The binder covered a patch of an archaeal riboflavin kinase made up of short stretches of helix and strand and the loops around them, where aromatic and aliphatic side chains lay among charged ones. Every structure and binding outcome described here came from computational prediction, and none was measured.

Target sequence: MMVRIRGKVFSGKGEGKHYLKKSEYREFFSELLGGSVYPGTLNLRLAQKWGELKNWSSYKPKSYGKIFYKLGKLHQRDLSIPIVLVRPVLTDYEEKIIEVVARQHLKKELNLHDGDVVTIE

Starting binder, a 68-residue helical minibinder: NDKKLLSRMLSEEEYKSMSPEELEFVRRFAKEYFKNGKPPDDDFYKGVDPKILENFFKNVLGEPPPKQ

Here is the predicted structure of the unmutated complex.
């Protein structure tokens, strides 16, 4: 059963665990998405706790921390964009927050602003 | 079930490499972690064998362990 969940866009406040600066993570996500990823994340506050979503996988690069991830899609208007949902294991983000990795710069491509609602699947 | 819970935190290789004592710690950690959606607070780690903490945090999570 496909689960569709609403997420509200927000901007982080200098809490940069910017793992996409690290080539190990970036190459991993690029392989998952079939092409070079945009070197940034979209932050979403979900309608429910991240752990209530099912079928997370984990990835541990050699030099950096373990993350949970899952493939999905982000829907906005009539667009459907492949994404990776990411939850680093030791993040101090609140439990409804996830990060999104995509090939596109999602905020720019979708003209998103803080407070905007998207749907993930 | 403990195997299902542990598989959410550990790879198969990691699981097979652990002693029963390590797996019991990881089970406790995973239960608390997924109940709250975040790591346990520092009090959780008091009294845990430092070698178990070092191995789990360094080799499984990729981070230094919290101070006891």
């Amino acid at each position: 059963m496909m689960v569709r969940i609403r997420g509200k866009v927000f901007s982080g406040k200098g809490e940069g665990k910017h793992y996409l600066k690290k080539s190990e993570y970036r190459e991993f996500f690029s392989e998952l998405l079939g092409g070079s990823v945009y070197p940034g994340t979209l932050n979403l506050r979900l309608a429910q706790k991240w752990g209530e979503l099912k079928n997370w996988s984990s990835y541990k690069p050699k030099s950096y921390g373990k993350i949970f991830y899952k493939l999905g899609k982000l829907h906005q208007r009539d667009l459907s964009i492949p994404i990776v949902l990411v939850r680093p294991v030791l993040t101090d983000y609140e439990e409804k927050i996830i990060e999104v990795v995509a090939r596109q710069h999602l905020k720019k491509e979708l003209n998103l602003h803080d407070g905007d609602v998207v749907t993930i699947e | 079930n403990d195997k299902k819970l542990l598989s959410r935190m550990l790879s198969e290789e990691e699981y097979k490499s652990m002693s029963p004592e390590e797996l019991e710690f990881v089970r406790r950690f995973a239960k608390e972690y997924f109940k709250n959606g975040k790591p346990p607070d520092d009090d959780f780690y008091k009294g845990v064998d430092p070698k178990i903490l070092e191995n789990f945090f360094k080799n499984v999570l990729g981070e230094p362990p919290p101070k006891q």

Each design was built on, and compared with, the best one so far, called the baseline. Substitutions always refer to the binder.

The first design was L61->W/G62->Y. L61, in helix 4, lay against target V89 and L90 and made a backbone-to-backbone hydrogen bond with K66, while the loop residue G62 grazed target K60, Y64 and G65. With the pair applied, contact with the target was predicted to weaken sharply. No reliable binding mode emerged. Two large rings may have crowded this corner, though their effects could not be separated.

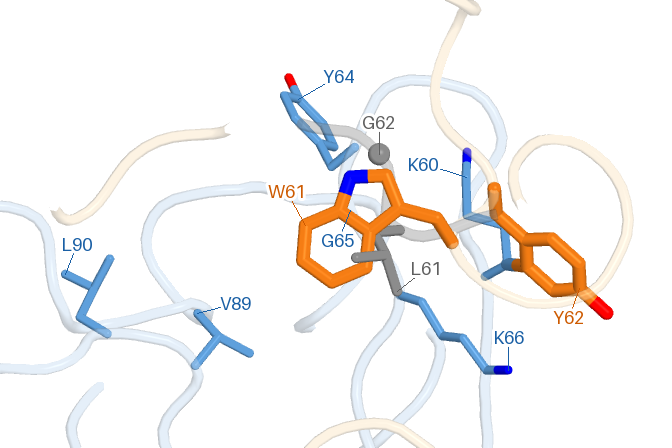
L61->W/G62->Y near target K66, V89 and L90, with old side chains gray, new ones orange and target residues blue, as in all close-ups. Dashes in these pictures mark polar contacts in a single prediction; the text follows the consensus of the predictions, so the two can differ.

L61->F changed only the leucine resting on target V89 and L90. It seemed to diminish predicted affinity. The binder's placement became uncertain even though phenylalanine is hydrophobic, suggesting that the site also cared about shape and suited a branched chain better than a flat ring.

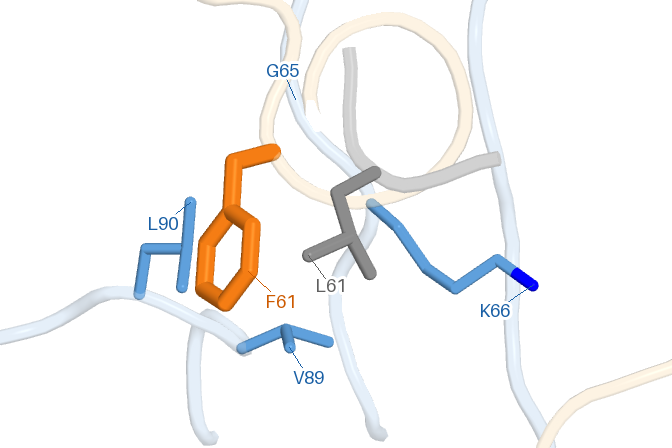
L61->F, laid onto the baseline's pose, with target G65, K66, V89 and L90.

In P39->F/V60->K, the loop proline had leaned on target L90, and V60 of helix 4 had only brushed target K60 and K66. When introduced into this binder, the pair severely impaired modelled binding. The complex could not be placed reliably. Losing proline's rigidity could have contributed, as could adding positive charge near the target's lysines.

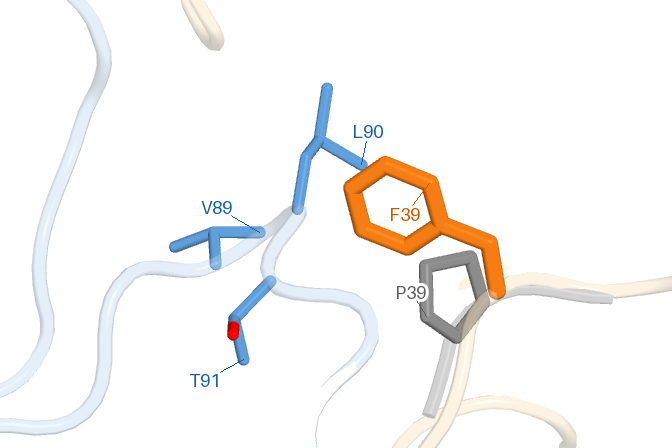
P39->F, laid onto the baseline's pose, with target V89, L90 and T91.

M9->W replaced a helix 1 methionine that touched target F68 and hydrogen-bonded to K66 through its backbone. Swapping in tryptophan left a weaker predicted binder. Its docking was uncertain, perhaps because a rigid indole was too large for the space beside F68.

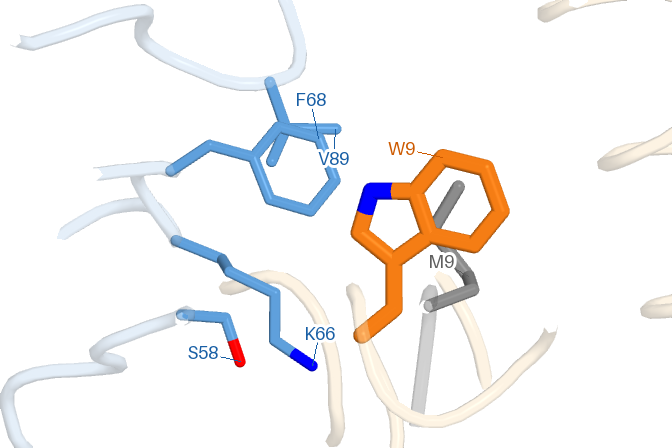
M9->W, laid onto the baseline's pose, with target S58, K66, F68 and V89.

G62->A added a methyl group to the glycine skimming target K60, Y64 and G65. Summary for this substitution: a predicted setback. No dependable pose remained. Glycines just after a helix often adopt backbone angles that other residues resist, which could explain how so small a change mattered.

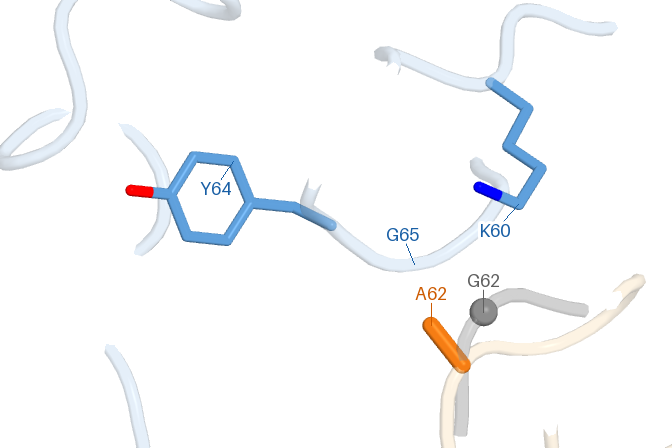
G62->A beside target K60, Y64 and G65.

K38->E/L61->Q altered a loop lysine that just reached target E95 and the leucine covering V89 and L90. With both applied, contact was expected to weaken greatly. The binding mode was unresolved. A polar amide against hydrophobic side chains and an acid near E95 were both plausible causes.

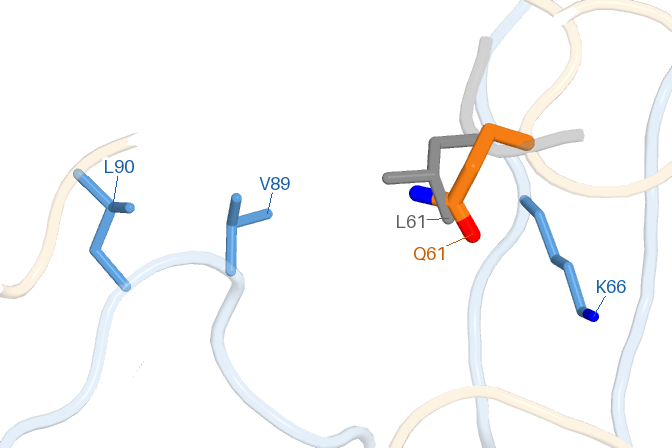
L61->Q with target K66, V89 and L90.

E14->A shortened the helix 2 glutamate that formed a salt bridge with target K66. It seemed to lower affinity in the prediction. The binder no longer had a well-defined position, and since alanine cannot pair with lysine, the charge interaction had probably helped to anchor it.

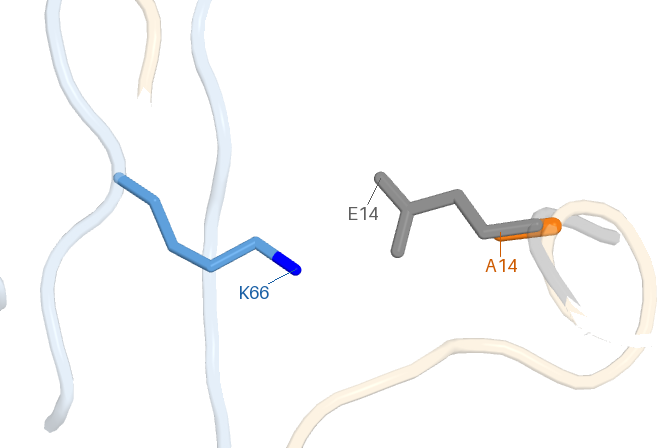
E14->A, laid onto the baseline's pose, with target K66.

G62->T returned to the glycine lying lightly against target K60, Y64 and G65. When introduced, it impaired computed binding. The pose was again doubtful. Threonine thus behaved like alanine, consistent with a turn that needed glycine's flexibility or had no room for a side chain.

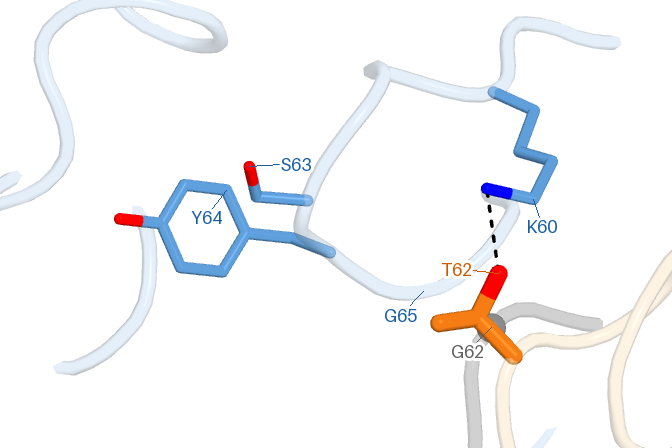
G62->T beside target K60, S63, Y64 and G65.

Next came Y33->K/G37->Y. Y33, in helix 3, contacted target W50, F68 and V89 and hydrogen-bonded to the V89 backbone, and the backbone of loop residue G37 bonded to target W50 and R87. Swapping in the pair left a much weaker predicted binder. No trustworthy complex resulted. Placing a charge among aromatic rings, or adding bulk to a closely approaching loop, could each have been responsible.

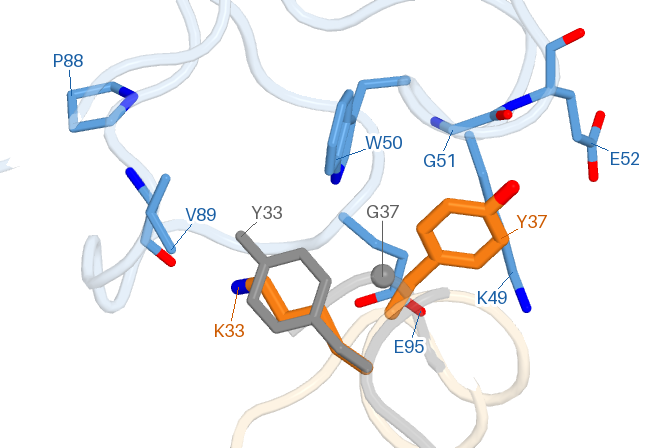
Y33->K/G37->Y, laid onto the baseline's pose, near target K49, W50, V89 and E95.

In R8->A/E63->R, the helix 1 arginine had made only glancing contact with target G51 and F68, and the loop glutamate had rested on L90. Summary for the pair: a predicted improvement, and the new baseline. A8 settled against target W56 and hydrogen-bonded to S58 through its backbone, while R63 touched V89 and L90 and bonded to the V89 backbone.

Elsewhere, binder M9 gained a backbone bond to target S58, F34 reached W56 and L61 pressed against K66, whereas Y33 lost its hold on V89 and P39 left L90. A smaller residue at position 8 may have let helix 1 approach the target strand, and arginine can donate hydrogen bonds where glutamate cannot, but neither substitution was tested alone.

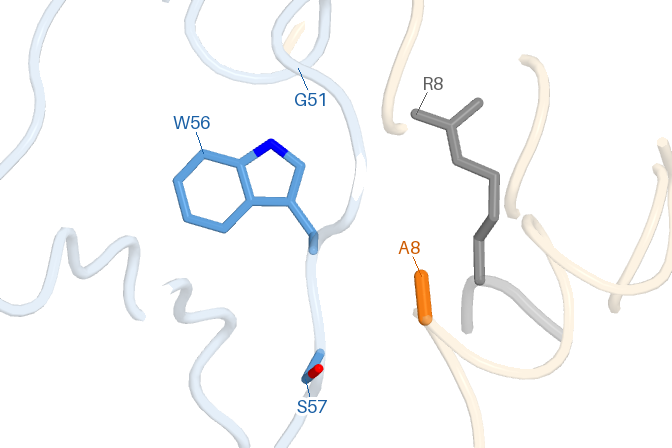
R8->A with target G51, W56 and S57.

Y33->L replaced a tyrosine that by then lay against target W50 and F68. With it applied, contact was predicted to strengthen greatly, and this design became the baseline. L33 kept the same aromatic partners. Binder P39, F57 and L61 now gained contact with target L90, and L61 eased off the K66 side chain. The smaller, wholly nonpolar residue probably let the surrounding surfaces fit more closely, at little cost because the tyrosine's hydrogen bond had already gone.

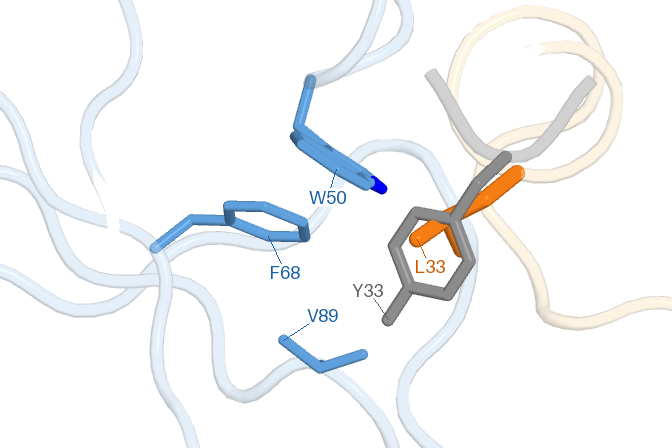
Y33->L with target W50, F68 and V89.

M9->L changed the methionine that touched target F68 and made backbone bonds to S58 and K66. It seemed to enhance predicted affinity and was carried forward. L9 preserved those interactions and also reached V89, while neighbouring A8 was again seen against target W56. Considered alongside tryptophan, this suggested a space suited to a compact aliphatic chain.

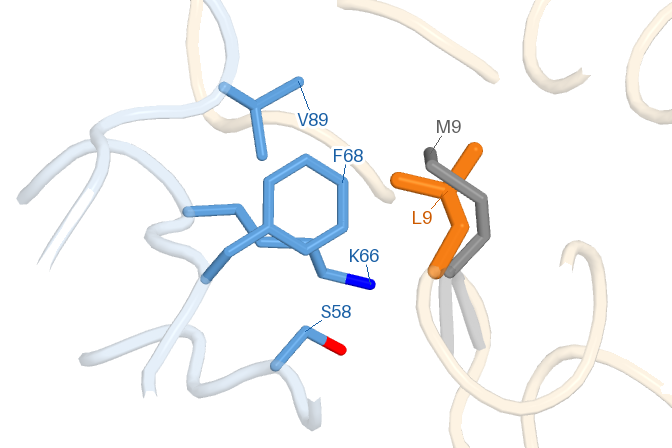
M9->L with target S58, K66, F68 and V89.

N1->S altered the binder's first residue, which had no lasting contact with the target. When introduced, it had essentially no effect on modelled binding, and the baseline stood. Serine likewise stayed clear of the target, as might be expected of a chain end outside the interface.

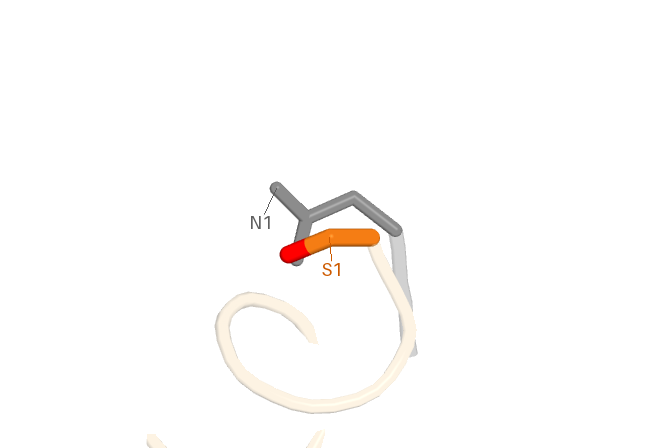
N1->S, with no target residue close enough to be drawn.

P39->Y replaced the loop proline lying on target L90. Swapping it in left a far weaker predicted binder. Y39 hydrogen-bonded to the target's V89 backbone, but the proline's contact with L90 vanished. Binder L9 also left V89, F57 left L90, and L61 lost its backbone bond to K66. The ring had apparently pushed the surfaces out of register, a cost the new hydrogen bond did not repay, and the earlier phenylalanine may have done something similar.

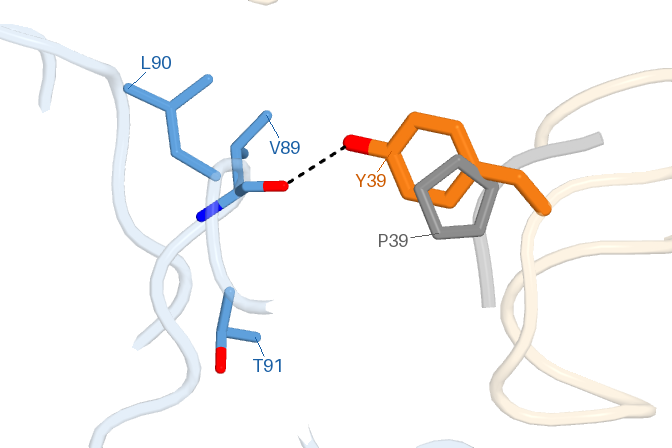
P39->Y with target V89, L90 and T91.

E14->W put an indole in place of the glutamate paired with target K66. Summary for this substitution: a large predicted setback. W14 found no stable partner. Although binder L61 moved against K66, A8 lost W56, and both A8 and L9 lost their backbone bonds to target S58. As with alanine, the salt bridge could not form, and it may have been helping to hold helix 1 against the strand.

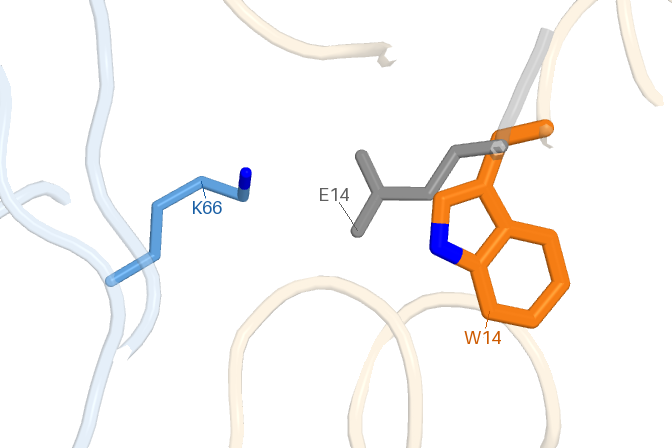
E14->W with target K66.

In N36->D/K38->L, the helix 3 asparagine had lightly brushed target K49 and E95, and the loop lysine had rested against E94. With both applied, contact was expected to persist about unchanged, so the baseline was kept. D36 remained marginal, and L38 lay against E95 instead. These positions at the polar rim appeared tolerant, although opposing effects could have cancelled.

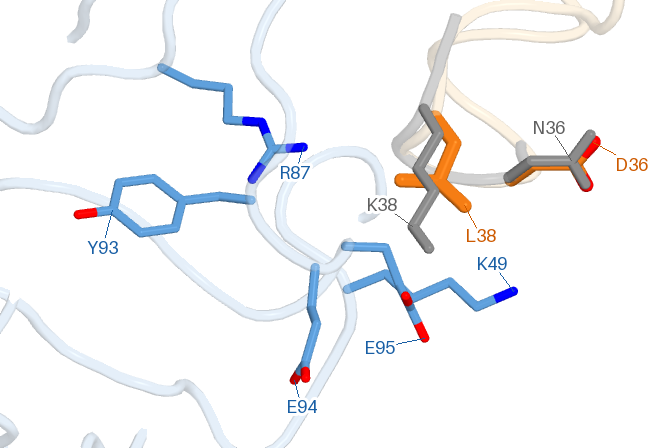
N36->D/K38->L near target K49, R87, E94 and E95.

The best design overall carried R8->A/M9->L/Y33->L/E63->R. It was predicted to bind far better than the start, with a confidently modelled interface. In that model R63 still touched target L90, but its bond to V89 was absent.

Final binder: NDKKLLSALLSEEEYKSMSPEELEFVRRFAKELFKNGKPPDDDFYKGVDPKILENFFKNVLGRPPPKQ

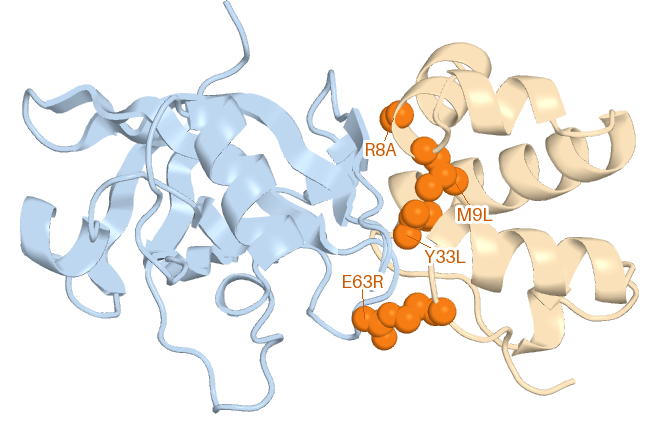
The whole final complex, with the target pale blue, the binder pale orange and side chains differing from the start as orange spheres.

The predictions favored covering the target's hydrophobic patches with closely fitting nonpolar side chains. Leucine at binder position 33 and the original F34 covered target W50 and F68, and leucine at position 9 spanned F68 and V89. Binder P39, F57 and L61 gathered around target L90. Alanine at position 8 against W56 and arginine at 63 beside L90 were favored as a pair.

The modelled polar anchors were an acid at binder position 14 for target K66, and backbone hydrogen bonds from binder residues 8 and 9 to S58, 9 and 61 to K66, and G37 to W50 and R87. The predictions favored keeping glycine at 62 and proline at 39, and avoiding large aromatics at 9, 14, 39 and 61. Binder positions 1, 36 and 38 accepted the changes tried, with no predicted gain.